A tryptophan, the only one in the target, sits at this site beside a strand-loop-strand segment rich in acidic residues. The target is a cupin type-2 domain-containing protein from Bacteroidota, possibly just one domain of it, and the binder is a nanobody. All structures and outcomes here were predicted by a model, with no experimental check.

Target sequence: MNFKDIHTNEKDLETKILFTPNDGKAIAIRLANQAILKEHITTVPAFLICISGETLYEDEQGKSILLKNGDFTSIEPNVKHWLKAISESHLLLLK

Starting nanobody: QVQLVESGGGLVQPGRSLRLSCAASGYTVSEGAMAWYRQAPGKQRELVASIFISGRTRYADSVKGRFTISRDNGKNTVYLQMNSLKPEDTAVYYCNVINKGYWGQGTQVTVSS

The two are predicted to dock like this:
């Protein structure tokens, strides 16, 4: 899903809640080209946004998504997941 | 319109091999996770194997070491190589695009002496 696709475009200003963090943290992530964030879990729900670059998000429930500029996905708690940067990527993690 | 067409099923003796094919149209098999499921009579459908965009694969414990999922992007086709077949592998095998609700019609595999 992409930020460009979530609004109805009926008003000059539109807002939508995408995620309500449990911890109230925003974490900047940089992945070098071909870098891997190894398999791990989180115990709280999280929300991952690709700011730039191309990064694969995959998890043990079968989610396999190429995240590009403006794409996002939720991360389910206690589900093993991993990332692979197809190109140098900058991501935002909300948890 | 997405179509998934399974083929390659049949009747075989235990210990033999079969290769199933899933030809896709209206969907590019390299752009998402693809899976094989199976359903034996009177049982729930179960995941057999999956292949991710990255090429990473997963298998049910009952088939690890015997079955191999693969894909050929040029033919837009996903395969299931089934070696050392057992009677308990008897089922209808379905191709699926994970999390998209696209299913094939299935192909019957019967392993019997």
């Amino acid at each position: 899903m992409n930020f460009k696709d979530i609004h109805t475009n009926e008003k000059d200003l539109e807002t939508k809640i995408l995620f309500t963090p449990n911890d109230g943290k925003a974490i900047a992530i940089r992945l070098a080209n071909q870098a891997i964030l190894k398999e791990h879990i989180t115990t709280v729900p999280a929300f991952l946004i690709c700011i730039s670059g191309e990064t694969l998000y995959e998890d043990e429930q079968g989610k396999s998504i190429l995240l590009k500029n403006g794409d996002f996905t939720s991360i389910e708690p206690n589900v093993k997941h991993w990332l692979k940067a197809i190109s140098e990527s900058h991501l935002l993690l909300l948890k | 319109q997405v179509q998934l067409v399974e083929s390659g099923g049949g009747l075989v003796q235990p210990g033999r091999s079969l290769r199933l094919s899933c030809a896709a149209s209206g969907y590019t098999v390299s752009e998402g996770a693809m899976a094989w499921y199976r359903q034996a009579p009177g049982k729930q459908r179960e995941l057999v194997a999956s292949i991710f965009i990255s090429g990473r694969t997963r298998y049910a414990d009952s088939v690890k070491g015997r079955f191999t999922i693969s894909r050929d992007n040029g033919k837009n086709t996903v395969y299931l190589q089934m070696n050392s077949l057992k009677p308990e592998d008897t089922a209808v095998y379905y191709c699926n695009v994970i999390n998209k609700g696209y299913w094939g019609q299935g192909t019957q595999v019967t392993v019997s002496s």

Numbering runs sequentially along each chain, without an antibody scheme. At the start, CDR2 made most of the contacts: the binder's F52, I53 and S54 lay along the target's strands, while its R56 and R58 reached the target's loops. The binder's I98 added a contact from CDR3. Each round was compared with the parent sequence, meaning the best design up to that point.

## Round 1: R56->Y

The replacement R56->Y in CDR2 was predicted to be damaging. The arginine had formed a salt bridge with the target's E39 and rested against its W82. With tyrosine, the model could not place the binder reliably. Losing the charge, adding a rigid ring, or both may have been responsible.

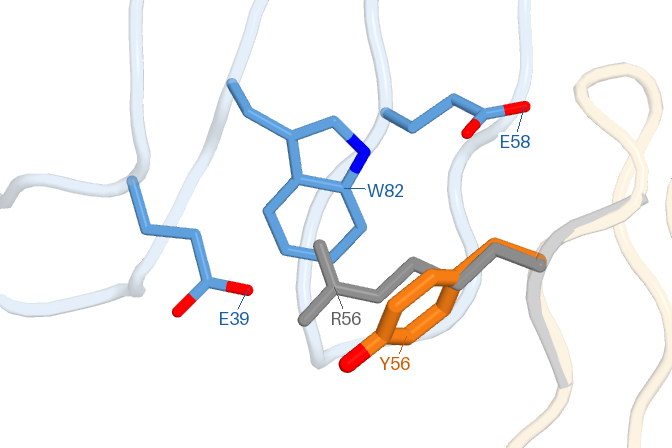
R56->Y overlaid on the parent's pose near target E39, E58 and W82, with the old side chain gray, the new one orange and target residues blue. These views use one predicted model apiece and draw its polar contacts as dashes; only those that persist from model to model count as bonds in the text.

## Round 2: S54->F

With S54->F in CDR2, computed binding went down sharply. The serine had hydrogen-bonded to the target's E58 through both backbone and side chain. Phenylalanine has no hydroxyl to offer a carboxylate and needs far more room, which probably explains why no dependable binding arrangement emerged.

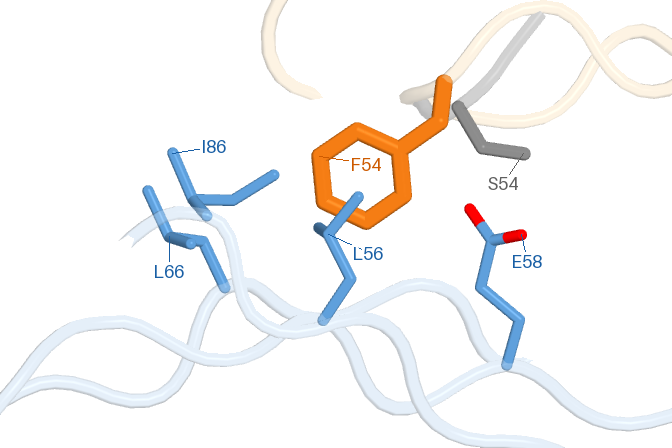
S54->F overlaid on the parent's pose, with target L56, E58, L66 and I86.

## Round 3: I98->R

I98->R in CDR3 came out ahead in the prediction and was carried forward. Isoleucine had only packed against the target's G62. Arginine kept that contact and added a hydrogen bond to the backbone of target Q61, a natural role for a long donor side chain beside an acidic loop.

Other binder residues adjusted too. R58 traded its hydrogen bond to the target's E60 backbone for salt bridges with E39 and E60, and N99 gained a hydrogen bond to the target's G62 backbone. The benefit may have been spread across these changes.

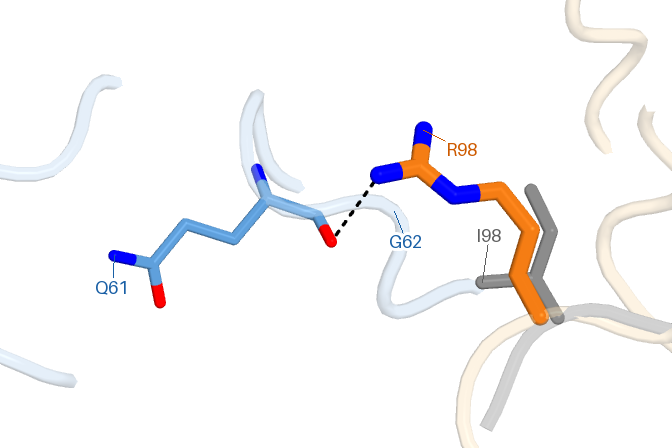
I98->R beside target Q61 and G62.

## Round 4: I53->H

Predicted binding was reduced by I53->H in CDR2. The backbone hydrogen bonds to target E58 and S64 survived, but packing shifted from the target's L56, S64 and I65 to L56 and L66. The binder's N99 also lost its new hydrogen bond. A flat, polar ring seemed to suit this partly hydrophobic surface less well than isoleucine.

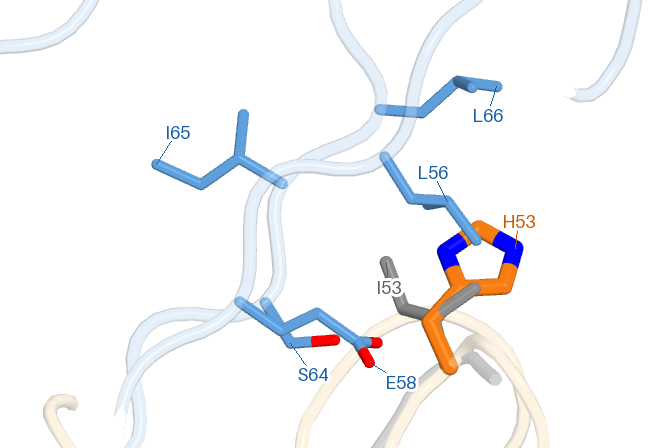
I53->H among target L56, E58, S64, I65 and L66.

## Round 5: S54->R

S54->R fell far behind in the prediction. Arginine might look like a good partner for the target's E58, but the serine's hydrogen bonds gave way to a complex too uncertain to interpret. Together with the phenylalanine result, this suggested limited space at the position.

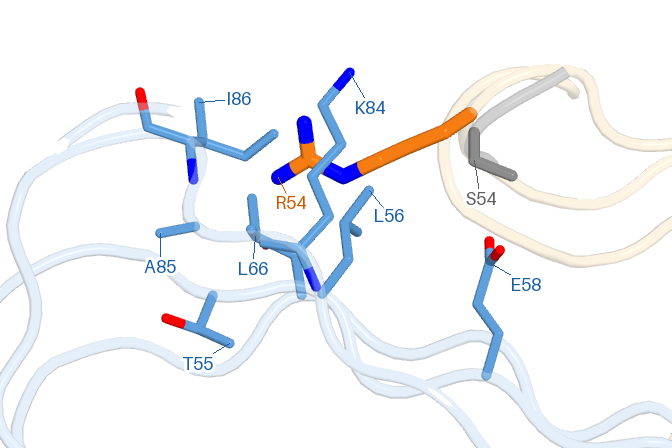
S54->R overlaid on the parent's pose, with target residues including L56, E58, K84 and I86.

## Round 6: R58->H

R58->H in CDR2 was predicted to be tolerated, with no real gain, so arginine stayed. Histidine gave up the salt bridges to target E39 and E60 and only grazed W82. The contacts do not explain why this cost so little, although the binder's R56 was still available to pair with E39.

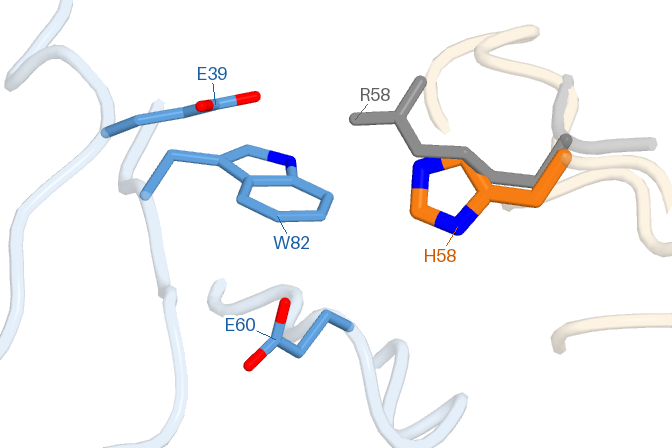
R58->H near target E39, E60 and W82.

## Round 7: R56->V

Computed binding went up with R56->V, which joined R98 in the parent sequence. Valine gave up the salt bridge to target E39 but still packed against W82, and the binder's F52 gained contact with target D59.

Since round 3, the binder's R58 had also paired with E39, so the charge at 56 may have become dispensable. A compact hydrophobic group could cover the tryptophan with little flexibility to lose. Tyrosine had been tried before that shift, so the two results differed in background as well as in side-chain size.

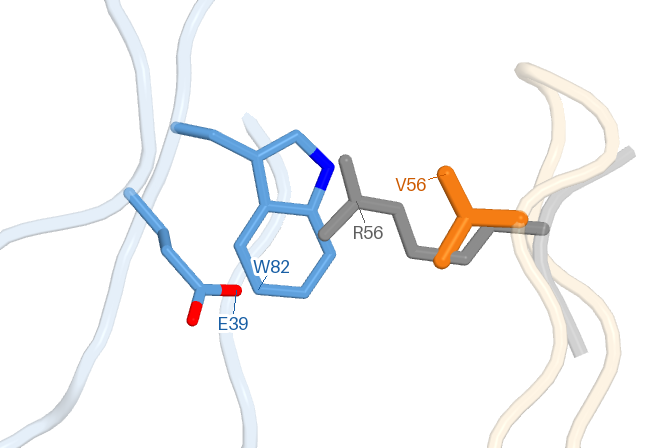
R56->V beside target E39 and W82.

## Round 8: S54->K

For S54->K, predicted binding was greatly reduced. Serine had again been hydrogen-bonded to the target's E58, whereas the lysine variant had no trustworthy placement. Even a slim, flexible cation did not substitute, pointing to a preference for a short polar group here.

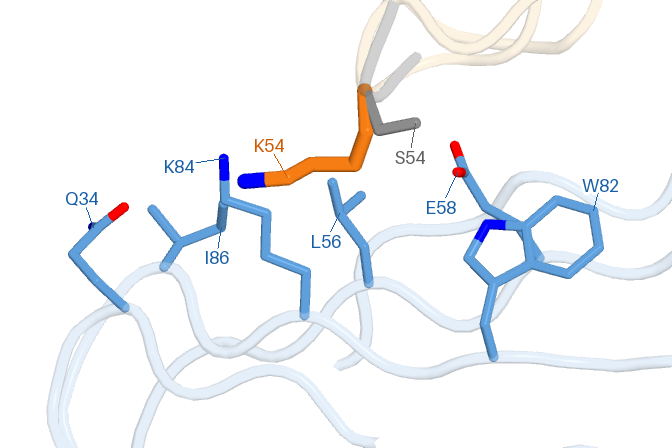
S54->K overlaid on the parent's pose, with target residues including L56, E58, W82 and K84.

## Round 9: G32->L

The CDR1 replacement G32->L was predicted to be severely damaging. Glycine had only brushed the target's S64, yet leucine left the docking uncertain. The side chain may have crowded the target's strand, or the loop may have needed a backbone shape that glycine adopts more easily.

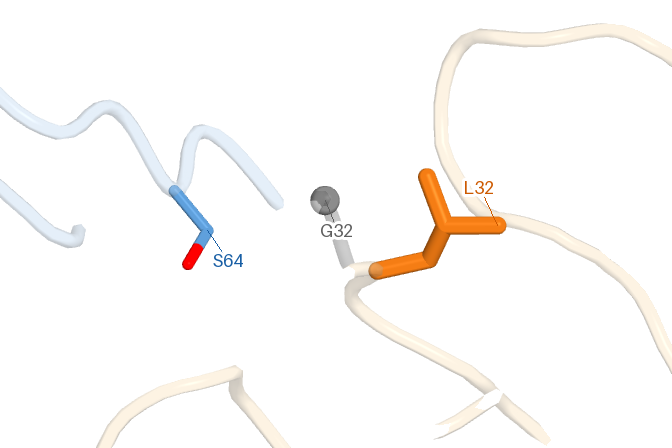
G32->L next to target S64.

## Round 10: R98->G

R98->G sent computed binding steeply down. In the parent sequence, arginine hydrogen-bonded to the backbone of target E60 and Q61 and packed against G62. Glycine kept no consistent contact. Removing the side chain probably released CDR3's hold on this loop, and may also have made CDR3 floppier.

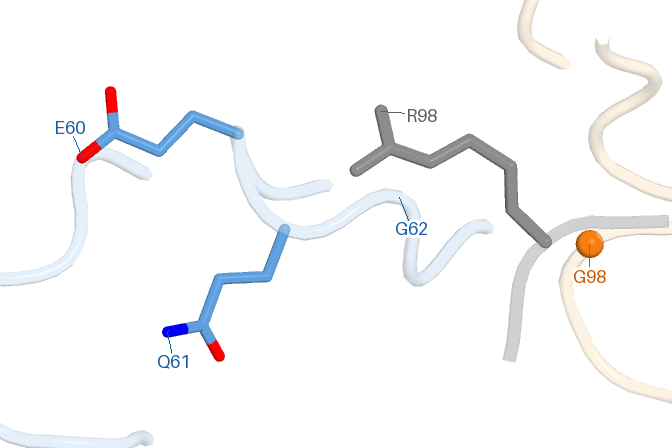
R98->G beside target E60, Q61 and G62.

## Round 11: I53->F

With I53->F, the design came out far behind in the prediction. Isoleucine had packed against target L56 and S64 while its backbone bonded to E58 and S64. Phenylalanine produced no reliable complex. Hydrophobicity alone was apparently insufficient, perhaps because a ring hindered the close approach of the backbone.

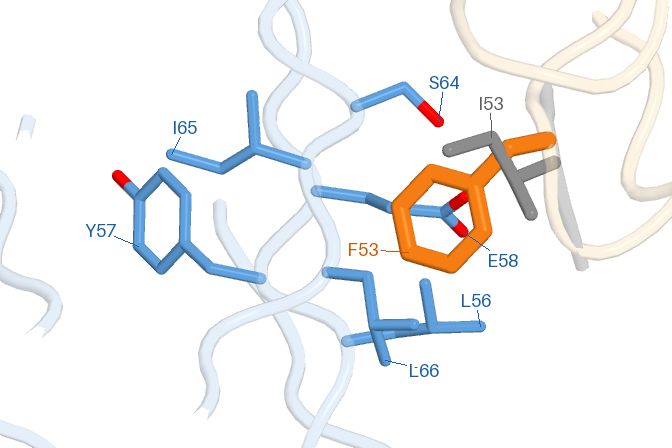
I53->F overlaid on the parent's pose, with target residues including L56, E58, S64 and L66.

## Round 12: F52->R

Predicted binding dropped heavily with F52->R in CDR2. The phenyl ring had lain at the center of the site, against target E58, D59, G62, S64 and W82. Despite the nearby acids, the arginine variant could not be placed with confidence. Broad ring packing seemed to matter more here than complementary charge.

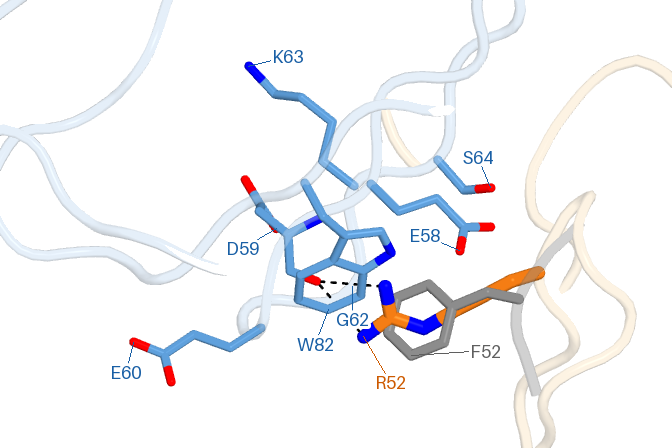
F52->R among target residues including E58, D59, G62, S64 and W82.

## Round 13: F52->Y and N99->R

Together, F52->Y and N99->R were predicted to be advantageous, and both entered the parent sequence. Tyrosine preserved the phenylalanine's packing and added a hydrogen bond to the backbone of target D59, as its hydroxyl allows.

In CDR3, asparagine had made only glancing contact with target Q61, G62 and K63. Arginine packed against them, although this brought its positive charge close to that of K63. Either replacement, or both, could have supplied the gain.

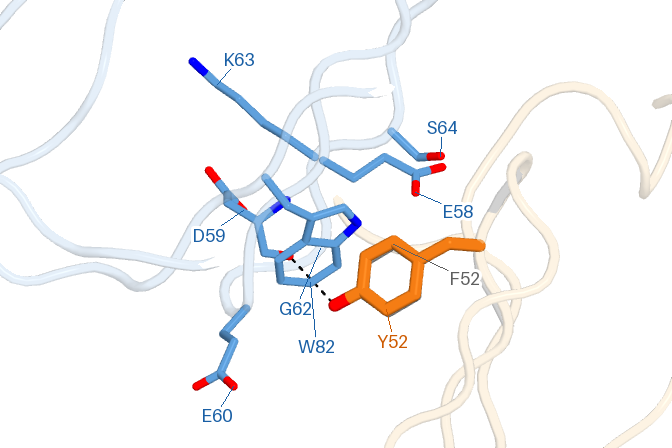
F52->Y among target residues including E58, D59, G62, S64 and W82.

## Round 14: Y52->N

Y52->N was predicted to be highly damaging. Tyrosine had spanned the target surface from W82 to G62 and bonded to the D59 backbone. With asparagine, the model found no convincing arrangement. An amide can form hydrogen bonds, but it probably lacked the reach and area to replace the ring.

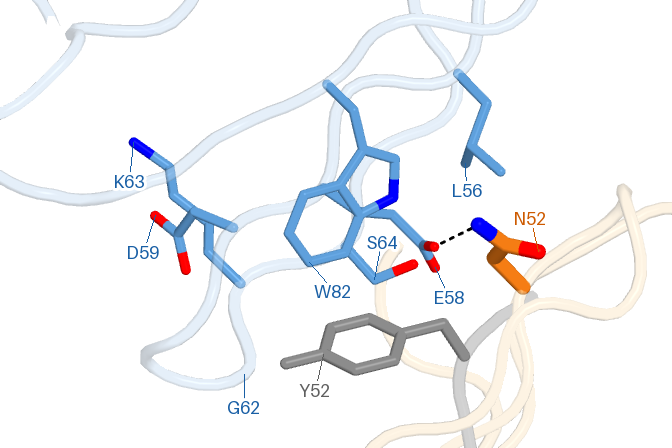
Y52->N with target residues including E58, D59, G62 and W82.

## Round 15: R58->Y

Computed binding went far down with R58->Y. Arginine had formed salt bridges with target E39 and E60 and packed against W82. Tyrosine made no lasting contact, and the binder's R98 lost its hydrogen bond to the E60 backbone.

Histidine had been tolerated here, but with arginine still at binder position 56. Once that was valine, R58 may have become necessary as the remaining partner for E39. Tyrosine's greater size than histidine could also have contributed.

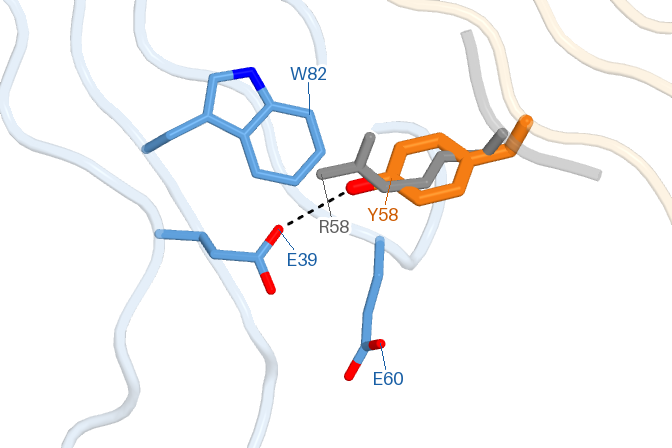
R58->Y near target E39, E60 and W82.

## Round 16: I53->L and R58->V

The pair I53->L and R58->V finished far behind in the prediction. Leucine reproduced isoleucine's packing against target L56 and S64 and kept the backbone hydrogen bonds. Valine at 58 lost the salt bridges and made no stable contact. That made position 58 the likelier cause, though neither replacement was tested alone.

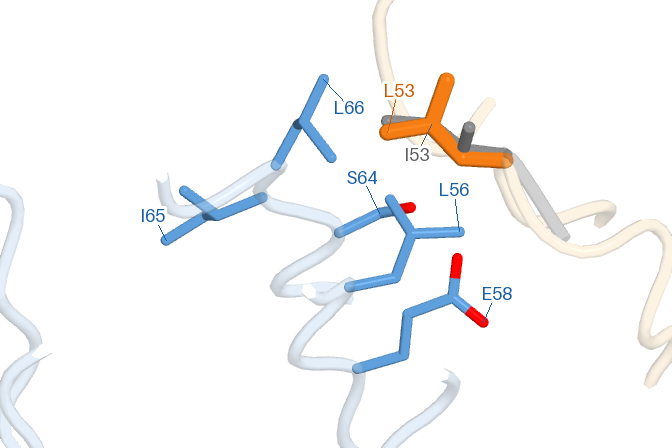
I53->L among target L56, E58, S64, I65 and L66.

## Round 17: I53->Y

I53->Y strongly reduced predicted binding. Where isoleucine had fitted against target L56 and S64, tyrosine left the binder's position unresolved. Histidine, phenylalanine and tyrosine had all lost ground, the larger rings most, consistent with a spot shaped for an aliphatic side chain.

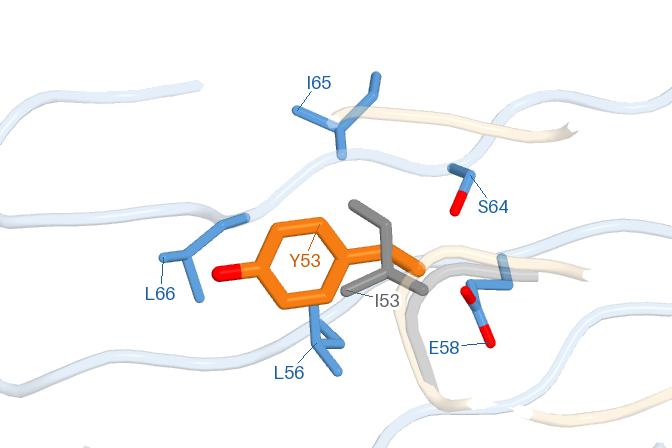
I53->Y among target L56, E58, S64, I65 and L66.

## Round 18: Y52->K and R99->F

Combining Y52->K with R99->F was predicted to be very damaging. The tyrosine had provided the central packing, and the arginine had lain against target Q61, G62 and K63. The variant yielded no credible complex to compare. Losing the ring at 52 could have sufficed, given rounds 12 and 14, so little could be concluded about phenylalanine at 99.

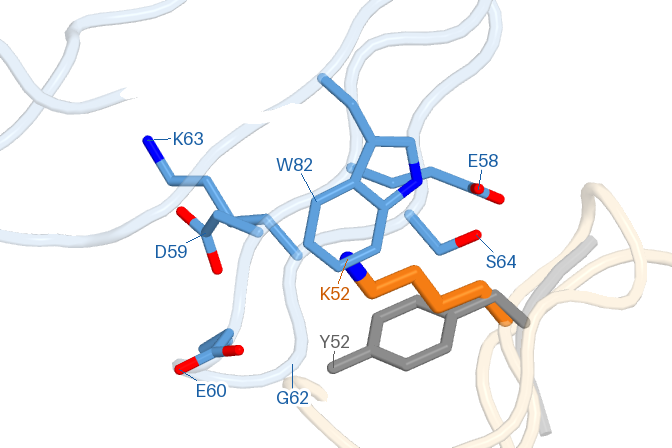
Y52->K overlaid on the parent's pose, with target residues including E58, D59, G62 and W82.

## Round 19: Y52->F and I53->V

With Y52->F and I53->V, computed binding went down. Phenylalanine kept most of the packing but lost contact with target S64 and the hydrogen bond to the D59 backbone. Valine retained isoleucine's partners, though with a smaller surface. The result fitted a useful role for the hydroxyl without separating it from the effect of shortening residue 53.

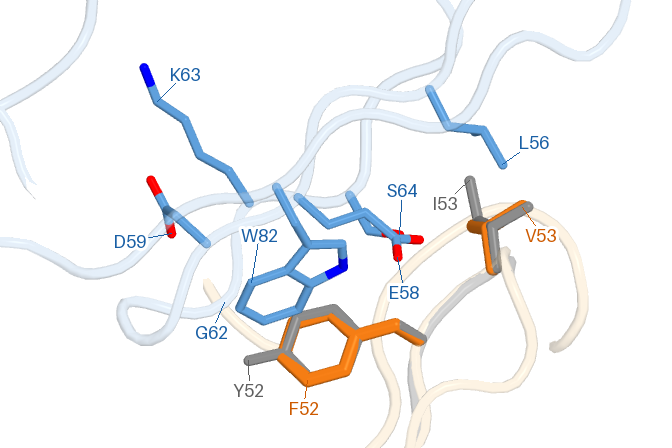
Y52->F and I53->V with target residues including L56, E58, D59, S64 and W82.

## What the predictions favor

The best design overall came from round 13 and carried F52->Y, R56->V, I98->R and N99->R. It came out far ahead of the starting nanobody in the prediction, with a moderately confident interface.

Final nanobody: QVQLVESGGGLVQPGRSLRLSCAASGYTVSEGAMAWYRQAPGKQRELVASIYISGVTRYADSVKGRFTISRDNGKNTVYLQMNSLKPEDTAVYYCNVRRKGYWGQGTQVTVSS

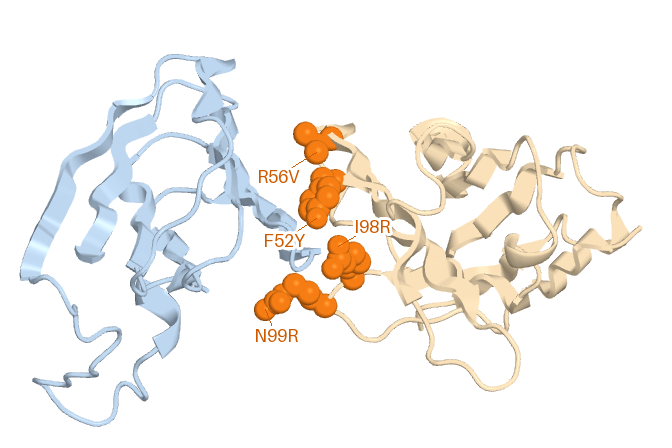
The final complex, with the target pale blue, the binder pale orange and the side chains that differ from the start as orange spheres.

The predictions favored a CDR2 fitted closely to the target's strands. Binder position 52 needed an aromatic ring against target E58, G62 and W82, with tyrosine also reaching the D59 backbone. Position 53 did best with isoleucine against target L56 and S64, and position 54 with a small serine bonded to target E58. At 56, compact valine suited the target's W82.

Positive charge was favored around the target's loops. The binder's R58 paired with target E39 and E60, and its R98 bonded to the backbone of E60 and Q61. The binder's R99 added packing nearby, though its own benefit was never isolated.

The changes to avoid, on these predictions, were losing the ring at binder position 52, putting a ring at 53 or tyrosine at 56, adding bulk at 32 or 54, and stripping the side chain from 98. Leaving both 56 and 58 without arginine also fared poorly. Acidic as the site was, positive side chains at 52 and 54 were no substitute for a close fit.